An antibody at this site must cover a β-sheet face where nonpolar and aromatic side chains lie among acids and amides. Burying the first kind tends to pay, while burying the second costs energy unless the binder replaces their bonds to water. The target is the NTF2 fold immunity protein of a Hymenobacter polymorphic toxin system, possibly just one domain of it, and the binder is an antibody Fv. All structures and binding effects described here are computed, and none is measured.

Target sequence: MRTKPGLQAVLLPDQATAVTVVEPLLFRIYGKDNIVRQRPYEAYLIDGFWYVSGTLPNGCDGGVFEIILNAKDSQVLQVTHGK

Starting Fv: VH: EVQLVQSGPELKKPGASVKVSCKASGYTFTKYILNWVRQAPGQGLEWMGWILTITGKTTYADDFKGRFVFSLDTSVSTAYLQISSLKAEDTAVYYCERLPGQHNWGQGTLVTVSS VL: DIQVTQSPSSLSASVGDRVTITCITSTDIVDHLNWYQQKPGKVPKLLISGASNLRPGVPSRFSGSGSGTDFTLTISSLQPEDVATYYCLQQVGDIFTFGQGTKVEIK

Backbone model:
Amino acid sequence: MRTKPGLQAVLLPDQATAVTVVEPLLFRIYGKDNIVRQRPYEAYLIDGFWYVSGTLPNGCDGGVFEIILNAKDSQVLQVTHGK
Amino acid sequence: EVQLVQSGPELKKPGASVKVSCKASGYTFTKYILNWVRQAPGQGLEWMGWILTITGKTTYADDFKGRFVFSLDTSVSTAYLQISSLKAEDTAVYYCERLPGQHNWGQGTLVTVSS
Amino acid sequence: DIQVTQSPSSLSASVGDRVTITCITSTDIVDHLNWYQQKPGKVPKLLISGASNLRPGVPSRFSGSGSGTDFTLTISSLQPEDVATYYCLQQVGDIFTFGQGTKVEIK
């Protein structure tokens, strides 16, 4: 079977979907309360990858998560958290 | 803290070259999108293109294909914009911007091209 | 290429007025749009990402709305410190496009 590019949608076509998919992974790794306080997230779709990060107000201590996913199949390329 | 620090202003003659640097500190250099943005005096913002710091892949807006080259030196967490064959209309402030993240604009580098 | 038409190119309003700035794109960009503020003599600052996500530290009088091709930045009650030029940036695919900017002044 051949995948037709025009019929094959990316699995993560928009910000809402990408943000929803990353949360279970991030909650597991970095703790739910820690991740939720970094809402609203920033998310950008570039060259077929979602670049998603948490946000914090200016002057707040701590880092934010950063995760990069393949939009087509949800494969995680990298995940980190600043400290 | 997160910072993008750009090289200082440049005064050049037409036909010369310039290399603007954008040094990142306070975060992992290889995990974001770096935009280059131009602003000619009194004008609006122009998106020039991006470089992906993970792979080094570049994309240029049509007006910036040719004489404008983005590059990286990951060993010193620095991105570069090189402009060759400078013209008077290249006079502008050049910004680097990182996405995603907080406070992610460099301070700008004024390049002035005049006889 | 995706064209972005930002309107108005300038406006003048009184303190307390509701201000609305629009960006219309030639192609459906879903929600891939940022809004930036540039105060005179300053570097640009990201206000809103993903059409409607207000960045931490940005006053709540700013909001973004829209999806598809029609997007709006609203300042619910204009303040003197909001004097700036505002830009939208579409971010679909490999090529990004700024709107031409909207200069906001106080009467």
């Amino acid at each position: 079977m051949r995948t037709k590019p025009g019929l094959q949608a990316v699995l993560l076509p928009d910000q809402a979907t990408a943000v929803t998919v990353v949360e279970p992974l991030l909650f597991r790794i970095y703790g739910k309360d820690n991740i939720v306080r970094q809402r609203p997230y920033e998310a950008y779709l570039i060259d077929g990858f979602w670049y998603v990060s948490g946000t914090l107000p200016n002057g707040c201590d701590g880092g934010v998560f950063e995760i990069i996913l393949n939009a087509k199949d949800s494969q995680v390329l990298q995940v980190t958290h600043g400290k | 803290e997160v910072q993008l620090v750009q090289s200082g202003p440049e005064l050049k003659k037409p036909g010369a070259s310039v290399k603007v640097s954008c040094k990142a500190s306070g975060y992992t250099f290889t995990k974001y999108i770096l935009n280059w943005v131009r602003q000619a005096p009194g004008q609006g913002l122009e998106w020039m293109g991006w470089i992906l710091t993970i792979t080094g892949k570049t994309t240029y807006a049509d007006d910036f294909k040719g004489r404008f080259v983005f590059s990286l030196d990951t060993s010193v967490s620095t991105a570069y914009l090189q402009i060759s064959s400078l013209k008077a209309e290249d006079t502008a402030v050049y910004y680097c911007e990182r996405l995603p993240g907080q406070h992610n604009w460099g301070q700008g580098t004024l390049v002035t091209v005049s006889s | 290429d995706i064209q972005v038409t930002q309107s108005p190119s300038s406006l003048s309003a009184s303190v307390g007025d509701r201000v609305t700035i629009t960006c219309i794109t030639s192609t459906d960009i879903v929600d891939h749009l940022n809004w930036y503020q540039q105060k005179p003599g300053k570097v640009p600052k990201l206000l809103i990402s993903g059409a409607s996500n207000l960045r931490p530290g940005v006053p709540s009088r700013f909001s973004g709305s829209g999806s598809g091709t029609d997007f709006t930045l609203t300042i619910s009650s204009l303040q003197p410190e909001d004097v700036a030029t505002y830009y939208c940036l579409q971010q679909v695919g490999d090529i990004f496009t700024f709107g031409q900017g909207t200069k906001v002044e106080i009467k």

Heavy and light chain residues carry the prefixes H: and L:, and target residues have none. Numbering runs sequentially along each chain and follows no antibody scheme.

In the starting design, which is the first lead, H:I33, H:W50, H:L52 and L:F96 surround I46, while H:L99, H:P100 and L:Q91 lie against Y44. Salt bridges join H:K57 to D47, H:R98 to E66 and L:R55 to E42.

## Variant 1: light chain position 32

In simulations of the complex, the L:H32K variant is predicted to bind less favorably than the current lead. The CDR-L1 histidine rests against the target's L45 and W50, whereas lysine hydrogen-bonds to Q15 instead. The Fv shifts, H:H103 gains a bond to E42, and L:P56 leaves T55. An exposed polar bond is probably poor compensation for the ring's packing. The edit is dropped.

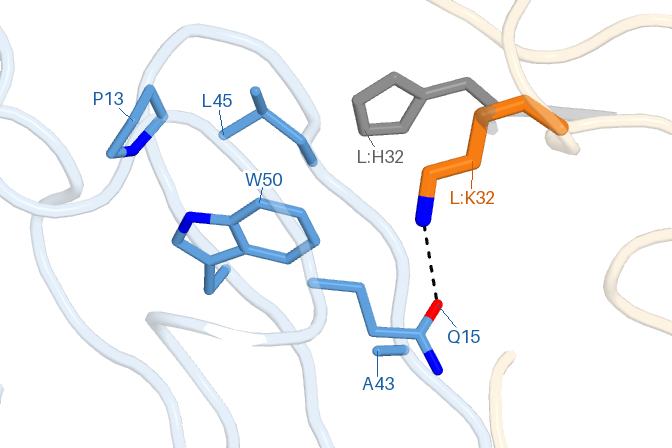
L:H32K near Q15, L45 and W50 of the target, with the old side chain gray, the new one orange and target residues blue. In every panel, a dashed line is a polar contact in that particular model; the text counts only contacts that most of the models share.

## Variant 2: CDR-H1 and CDR-L2

Benchmarked against the current lead, H:K31T/H:I33N/L:P56L ranks far lower for predicted binding. In the lead, H:K31 bonds to Q78, H:I33 covers I46 and Y51, and L:P56 sits on the T55–P57 loop. The variant cannot be placed reliably, so its contacts are unknown. Putting a polar amide against I46 is a plausible cost, though the edits cannot be separated.

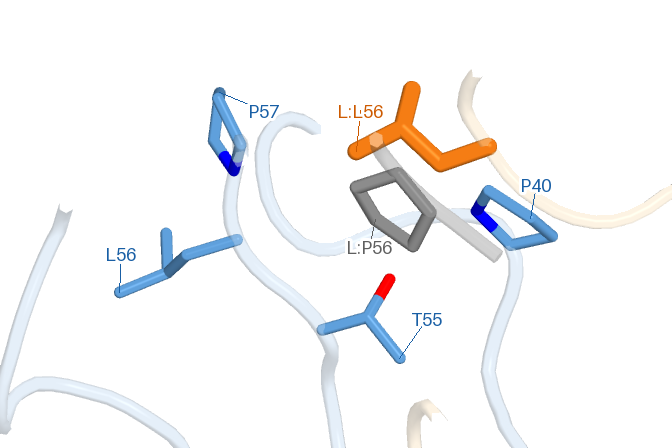
L:P56L beside P40, T55, L56 and P57.

## Variant 3: heavy chain position 54

H:I54E yields a binder predicted to be about equivalent to the current lead. The CDR-H2 isoleucine only grazes Y51, I68, L77 and Q78, and glutamate makes no lasting contact. In this pose there is apparently little packing to lose, and the charge can presumably stay in water. Isoleucine is retained.

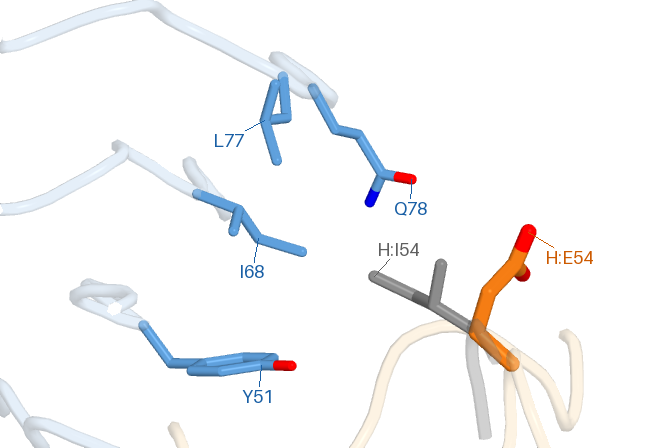
H:I54E with Y51, I68, L77 and Q78.

## Variant 4: across the heavy chain loops

On this prediction, H:Y32P/H:K57H/H:G101D would weaken binding. Proline packs more closely on Y51 than tyrosine does, and aspartate adds contact with V64 while keeping the backbone bond to E42. However, histidine offers D47 only a hydrogen bond in place of lysine's salt bridge. H:R98 also loses its bridge to E66, which H:K31 takes over. Removing positive charge and adding negative charge may suit this acidic surface poorly. The lead stands.

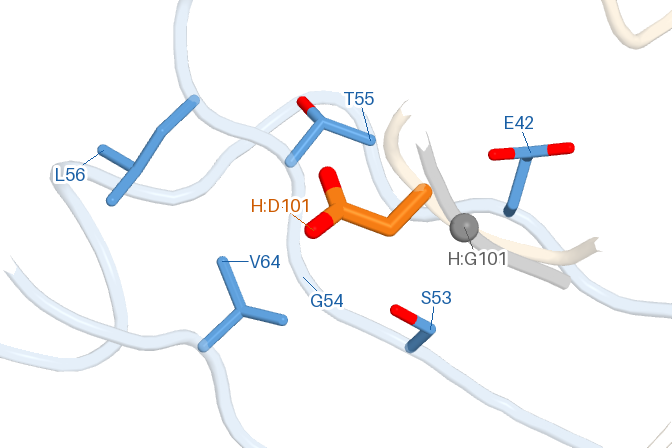
H:G101D among E42, S53, L56 and V64.

## Variant 5: CDR-H1 and CDR-H3

The modelled interaction with the target benefits from H:F29S/H:L99I/H:G101A, and this variant becomes the current lead. Phenylalanine at H:29 has no stable contact, but serine hydrogen-bonds to Q78. Isoleucine at H:99 preserves the packing on Y44. Where glycine's backbone bonds to E42, alanine's bonds to S53, and the residue also packs against E66.

The Fv settles into a different pose, in which the backbones of H:T30 and H:K31 bond to Q78 and H:I54 reaches L77, although L:H32 leaves the target's W50. Closer seating of CDR-H1 is a likely source of the gain, but no single edit can be credited.

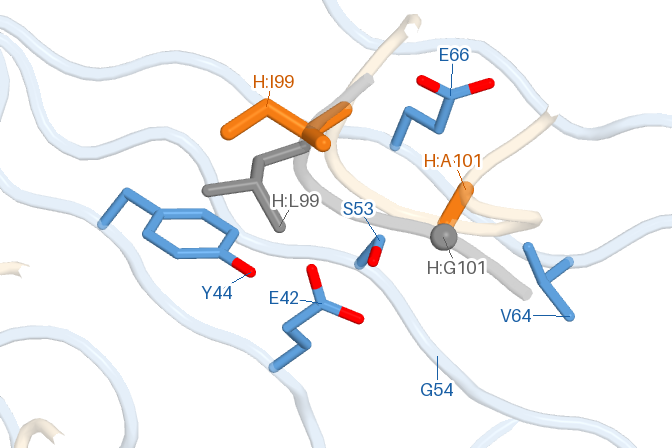
H:G101A and H:L99I with E42, Y44, S53 and E66.

## Variant 6: heavy chain positions 29, 33 and 54

Simulations predict that the H:S29L/H:I33K/H:I54F variant binds far less favorably than the current lead. No dependable model of the complex emerges. Leucine cannot reproduce serine's bond to Q78, lysine brings a charge to the nonpolar patch at I46 and Y51, and phenylalanine adds bulk where isoleucine now fits against Y51, I68 and L77. Any of these could contribute, and none is kept.

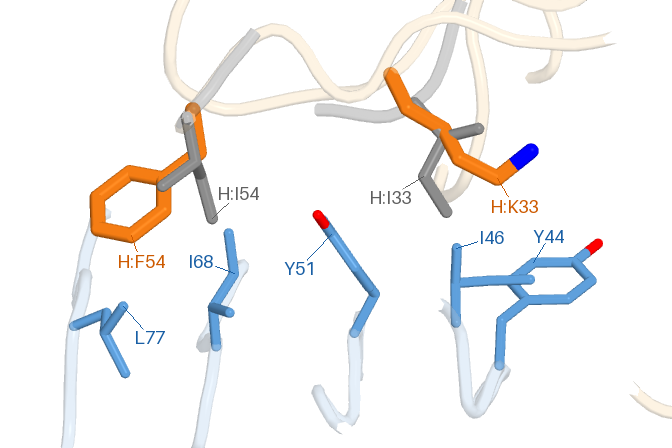
H:I54F and H:I33K near I46, Y51, I68 and L77, with the variant laid onto the earlier design's pose.

## Variant 7: heavy chain positions 33, 57 and 98

H:I33F/H:K57E/H:R98H ranks far below the current lead for predicted binding. Again the binding geometry is too uncertain to read. H:K57 and H:R98 are the salt-bridge partners of D47 and E66. Glutamate would be expected to repel D47, and histidine is shorter than arginine and mostly neutral. The phenyl ring may also crowd I46 and Y51.

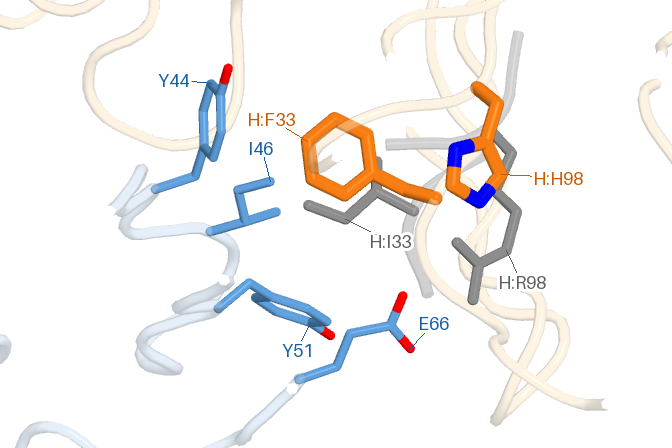
H:I33F and H:R98H with Y44, I46, Y51 and E66.

## Variant 8: heavy chain position 52

Applied to the current lead, H:L52P is predicted to yield a much looser binder. Leucine lies against I46 and D47, while proline only brushes D47 and Y51. The H:K31 backbone bond to Q78 also disappears, along with H:P100 packing on E42 and L:Q91 packing on Y44. Proline probably lacks the reach to cover I46, and its constrained backbone may disturb CDR-H2.

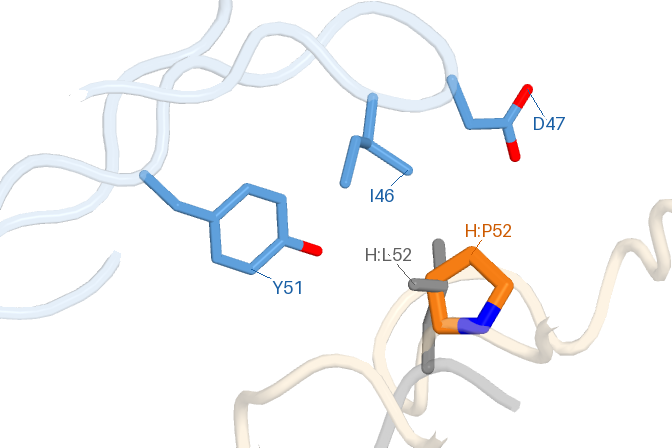
H:L52P beside I46, D47 and Y51.

## Variant 9: CDR-H1, CDR-H3 and CDR-L2

By this calculation, H:I33M/H:I99F/L:P56V is expected to make binding weaker. Methionine keeps I46 but loses Y51, phenylalanine packs on Y44 as isoleucine does, and valine keeps L56 and P57 but loses T55. H:I54 lifts off Y51 and L77, and H:S29 switches from Q78 to E66. All the new side chains are nonpolar, which suggests that shape matters as well as hydrophobicity.

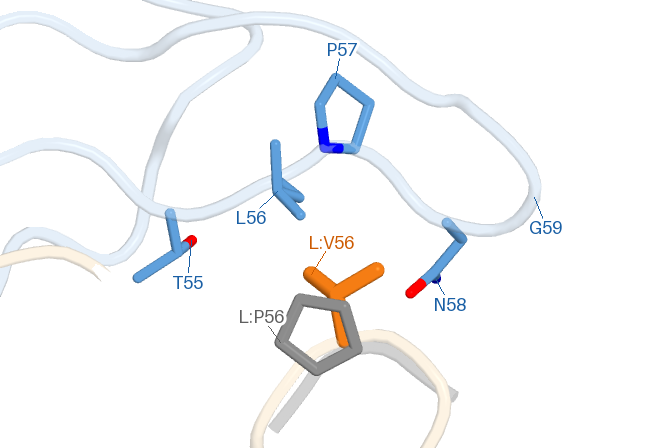
L:P56V alongside T55, L56, P57 and N58.

## Variant 10: heavy chain position 52

The predicted interaction suffers with H:L52R. Arginine forms a salt bridge with D47 but gives up leucine's packing on I46 and D47. H:T30 and H:K31 lose their backbone bonds to Q78 and H:I54 leaves Y51, despite new contacts at H81 and W50 of the target. D47 already has a partner in H:K57 in the lead, so another may add little. As with proline, the result suggests that this position needs to cover I46.

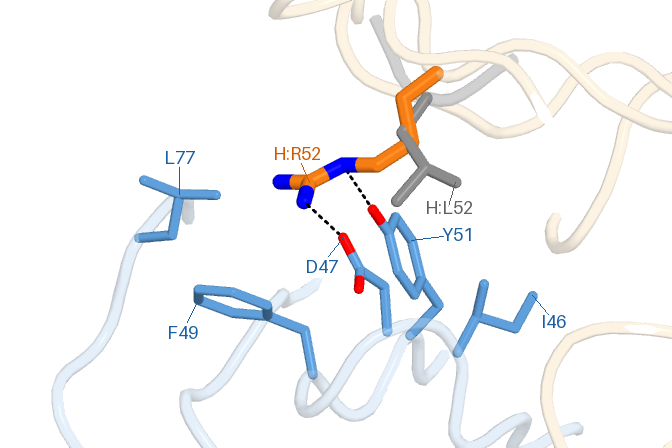
H:L52R with I46, D47, F49, Y51 and L77.

## Variant 11: CDR-H1, CDR-H3 and CDR-L3

In the simulated complex, H:K31N/H:A101T/L:G93S is predicted to bind less favorably than the current lead. Asparagine still bonds to Q78, but the H:31 bond to the L77 backbone is gone, as are the CDR-H1 backbone bonds to Q78. Threonine bonds to E66 in place of alanine's backbone link to S53. Serine, like glycine, hardly meets L45 and I46. The new side-chain bonds seem not to make up for the lost backbone ones.

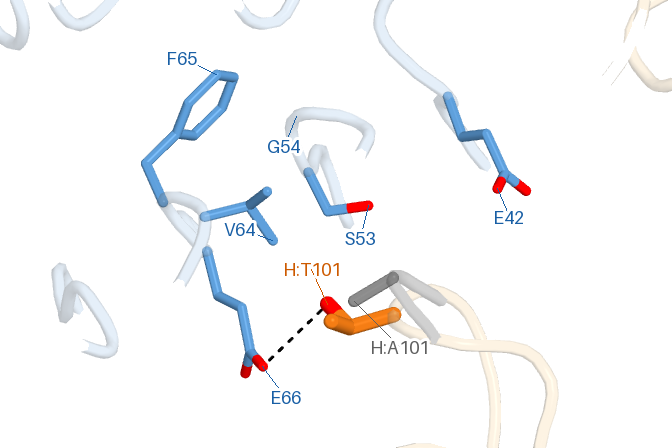
H:A101T among E42, S53, V64 and E66.

## Variant 12: within CDR-H1

Set against the current lead, H:S29N/H:K31R/H:Y32M ranks lower for computed binding. Asparagine does not take up serine's bond to Q78, and methionine stays as marginal to Y51 as tyrosine. Arginine contacts Q78, but the backbone bonds from H:30 and H:31 are lost, and H:I54 leaves L77. Conserving charge at H:31 is apparently not enough to keep this loop seated.

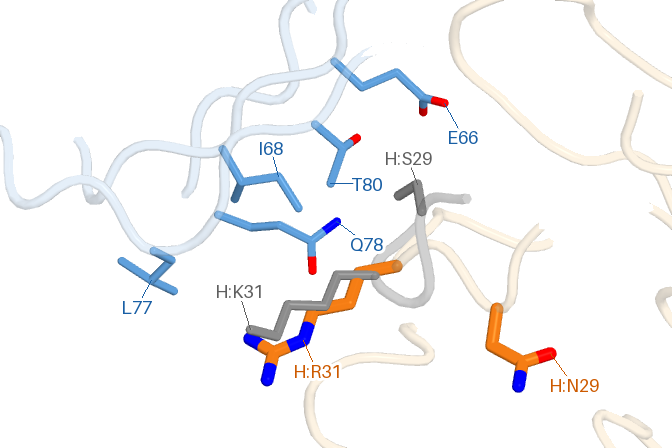
H:K31R and H:S29N near E66, L77, Q78 and T80.

## Variant 13: CDR-H1, CDR-H2 and CDR-L3

H:Y32E/H:I54T/L:F96L gives what is predicted to be a far looser binder. None of the new side chains holds a contact, so H:54 no longer covers Y51, I68 and L77, and L:96 no longer covers I46. The Fv moves, CDR-H1 loses bonds to Q78, and L:D31 ends up near the like-charged D14. Shrinking nonpolar side chains on both chains plausibly loosens the whole fit.

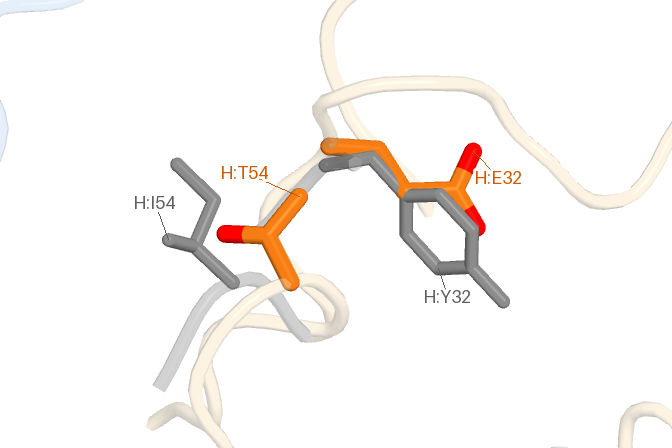
H:I54T and H:Y32E, with the old binder laid onto the new pose and no target residue close enough to be drawn.

## Variant 14: CDR-H3 and the light chain

On this prediction, H:P100R/L:N34Y/L:D94N would make binding much weaker. Locally the changes look attractive: arginine bridges to E66, tyrosine packs on Y44, and asparagine replaces a like-charge clash with a hydrogen bond to D47. But proline's fit against E42, Y44 and S53 is lost, as is the L:N34 bond to Y44. The pose shifts and the CDR-H1 backbone releases Q78. Larger residues at the center may displace the Fv, masking any benefit from L:D94N.

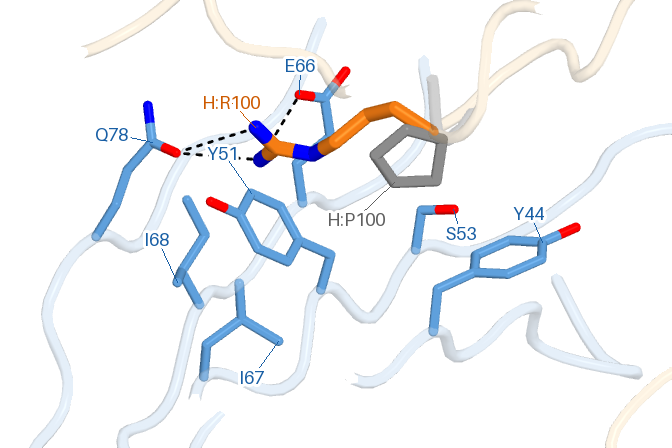
H:P100R with Y44, Y51, S53, E66 and I68.

## Variant 15: heavy chain position 54

The computed interaction benefits from H:I54L, and this variant becomes the current lead. Isoleucine packs on Y51, I68 and L77, whereas leucine keeps L77 and reaches F49. Leucine branches one carbon farther from the backbone, which probably fits this nonpolar patch better. Glutamate made little difference here before variant 5 brought the position against the target, so an edit's value may depend on the pose.

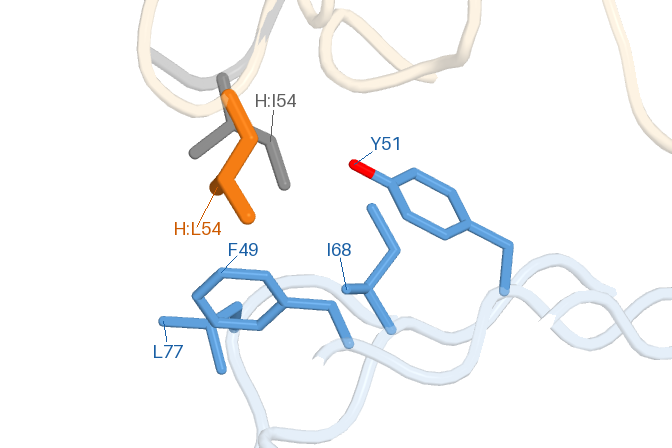
H:I54L beside F49, Y51, I68 and L77.

## Variant 16: heavy chain positions 29, 33 and 54

In simulations, H:S29Y/H:I33Y/H:L54H is predicted to bind far less favorably than the current lead. In this lead H:S29 bonds to E66 and touches T80; tyrosine packs on both without the bond. Tyrosine at H:33 still covers I46 and Y51, while histidine keeps L77 but misses F49. Backbone bonds from H:T30 and H:K31 to Q78 and from H:A101 to E42 disappear. The rings may prop the heavy chain away from the sheet.

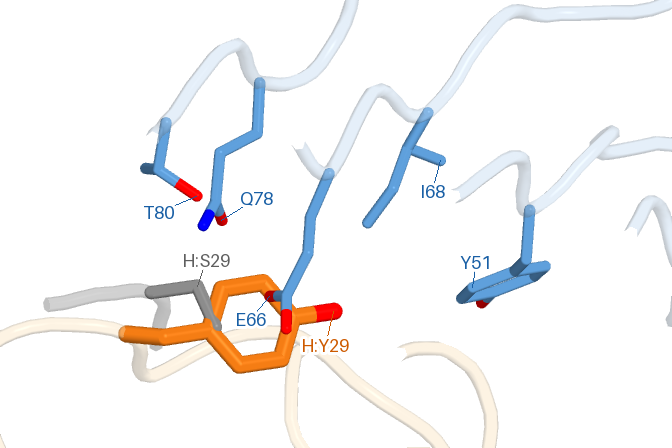
H:S29Y with Y51, E66, I68, Q78 and T80.

## Variant 17: CDR-H1, CDR-H2 and CDR-L3

Compared with the current lead, H:S29M/H:L54F/L:G93V ranks lower for predicted binding. Methionine loses serine's contacts with E66 and T80, phenylalanine touches L77 but not F49, and H:T30 releases Q78. Valine gains packing on L45, and L:H32 gains it on the target's Q15 and W50. These light chain gains seem insufficient to offset the heavy chain losses, and the lead stands.

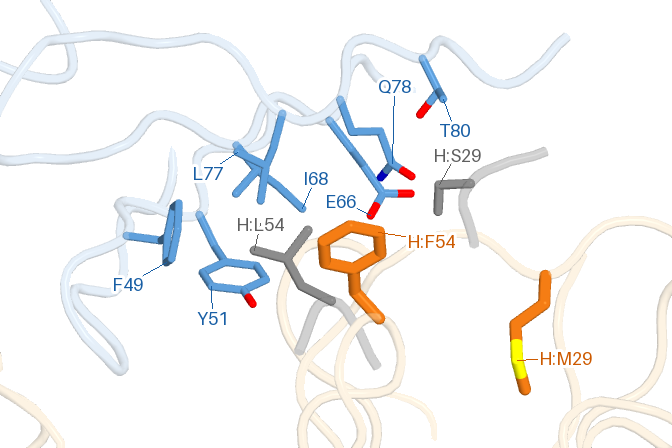
H:L54F and H:S29M near F49, E66, L77, Q78 and T80.

## The resulting design

The best design is variant 15, which carries H:F29S/H:I54L/H:L99I/H:G101A. It is predicted to bind far better than the starting Fv, with a confidently modelled interface.

Final Fv: VH: EVQLVQSGPELKKPGASVKVSCKASGYTSTKYILNWVRQAPGQGLEWMGWILTLTGKTTYADDFKGRFVFSLDTSVSTAYLQISSLKAEDTAVYYCERIPAQHNWGQGTLVTVSS VL: DIQVTQSPSSLSASVGDRVTITCITSTDIVDHLNWYQQKPGKVPKLLISGASNLRPGVPSRFSGSGSGTDFTLTISSLQPEDVATYYCLQQVGDIFTFGQGTKVEIK

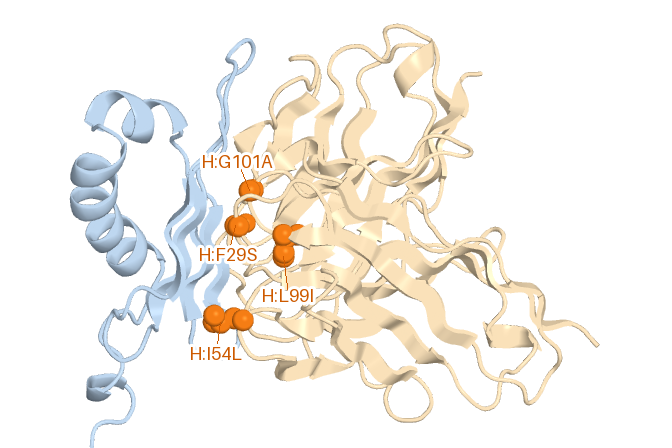
The whole final complex, with the target pale blue, the binder pale orange and the side chains that differ from the start as orange spheres.

## What this target asks of a binder

The predictions favor close nonpolar coverage of the sheet. H:I33, H:W50, H:L52 and L:F96 enclose I46. H:I99 and the compact H:P100 pack on Y44, which also hydrogen-bonds to L:N34 and L:Q91, and H:L54 covers F49 and L77. The preferences for leucine at H:52 and H:54 and for histidine over lysine at L:32 rest on single edits. The others are inferred from contacts and combined edits.

Around this core, the models favor positive partners for the acids: H:K57 for D47, H:R98 for E66 and L:R55 for E42. They also favor small residues, serine at H:29 and alanine at H:101, where the loops approach the target. The backbone bonds from H:T30 and H:K31 to Q78 are worth preserving, since their loss repeatedly accompanies weaker predicted binding.

The predictions argue against proline or arginine at H:52 and, less directly, against bulk at H:29 or H:100 and polar or aromatic replacements at H:33. In these models, a new salt bridge or hydrogen bond tends not to pay when it costs nonpolar packing or unseats CDR-H1.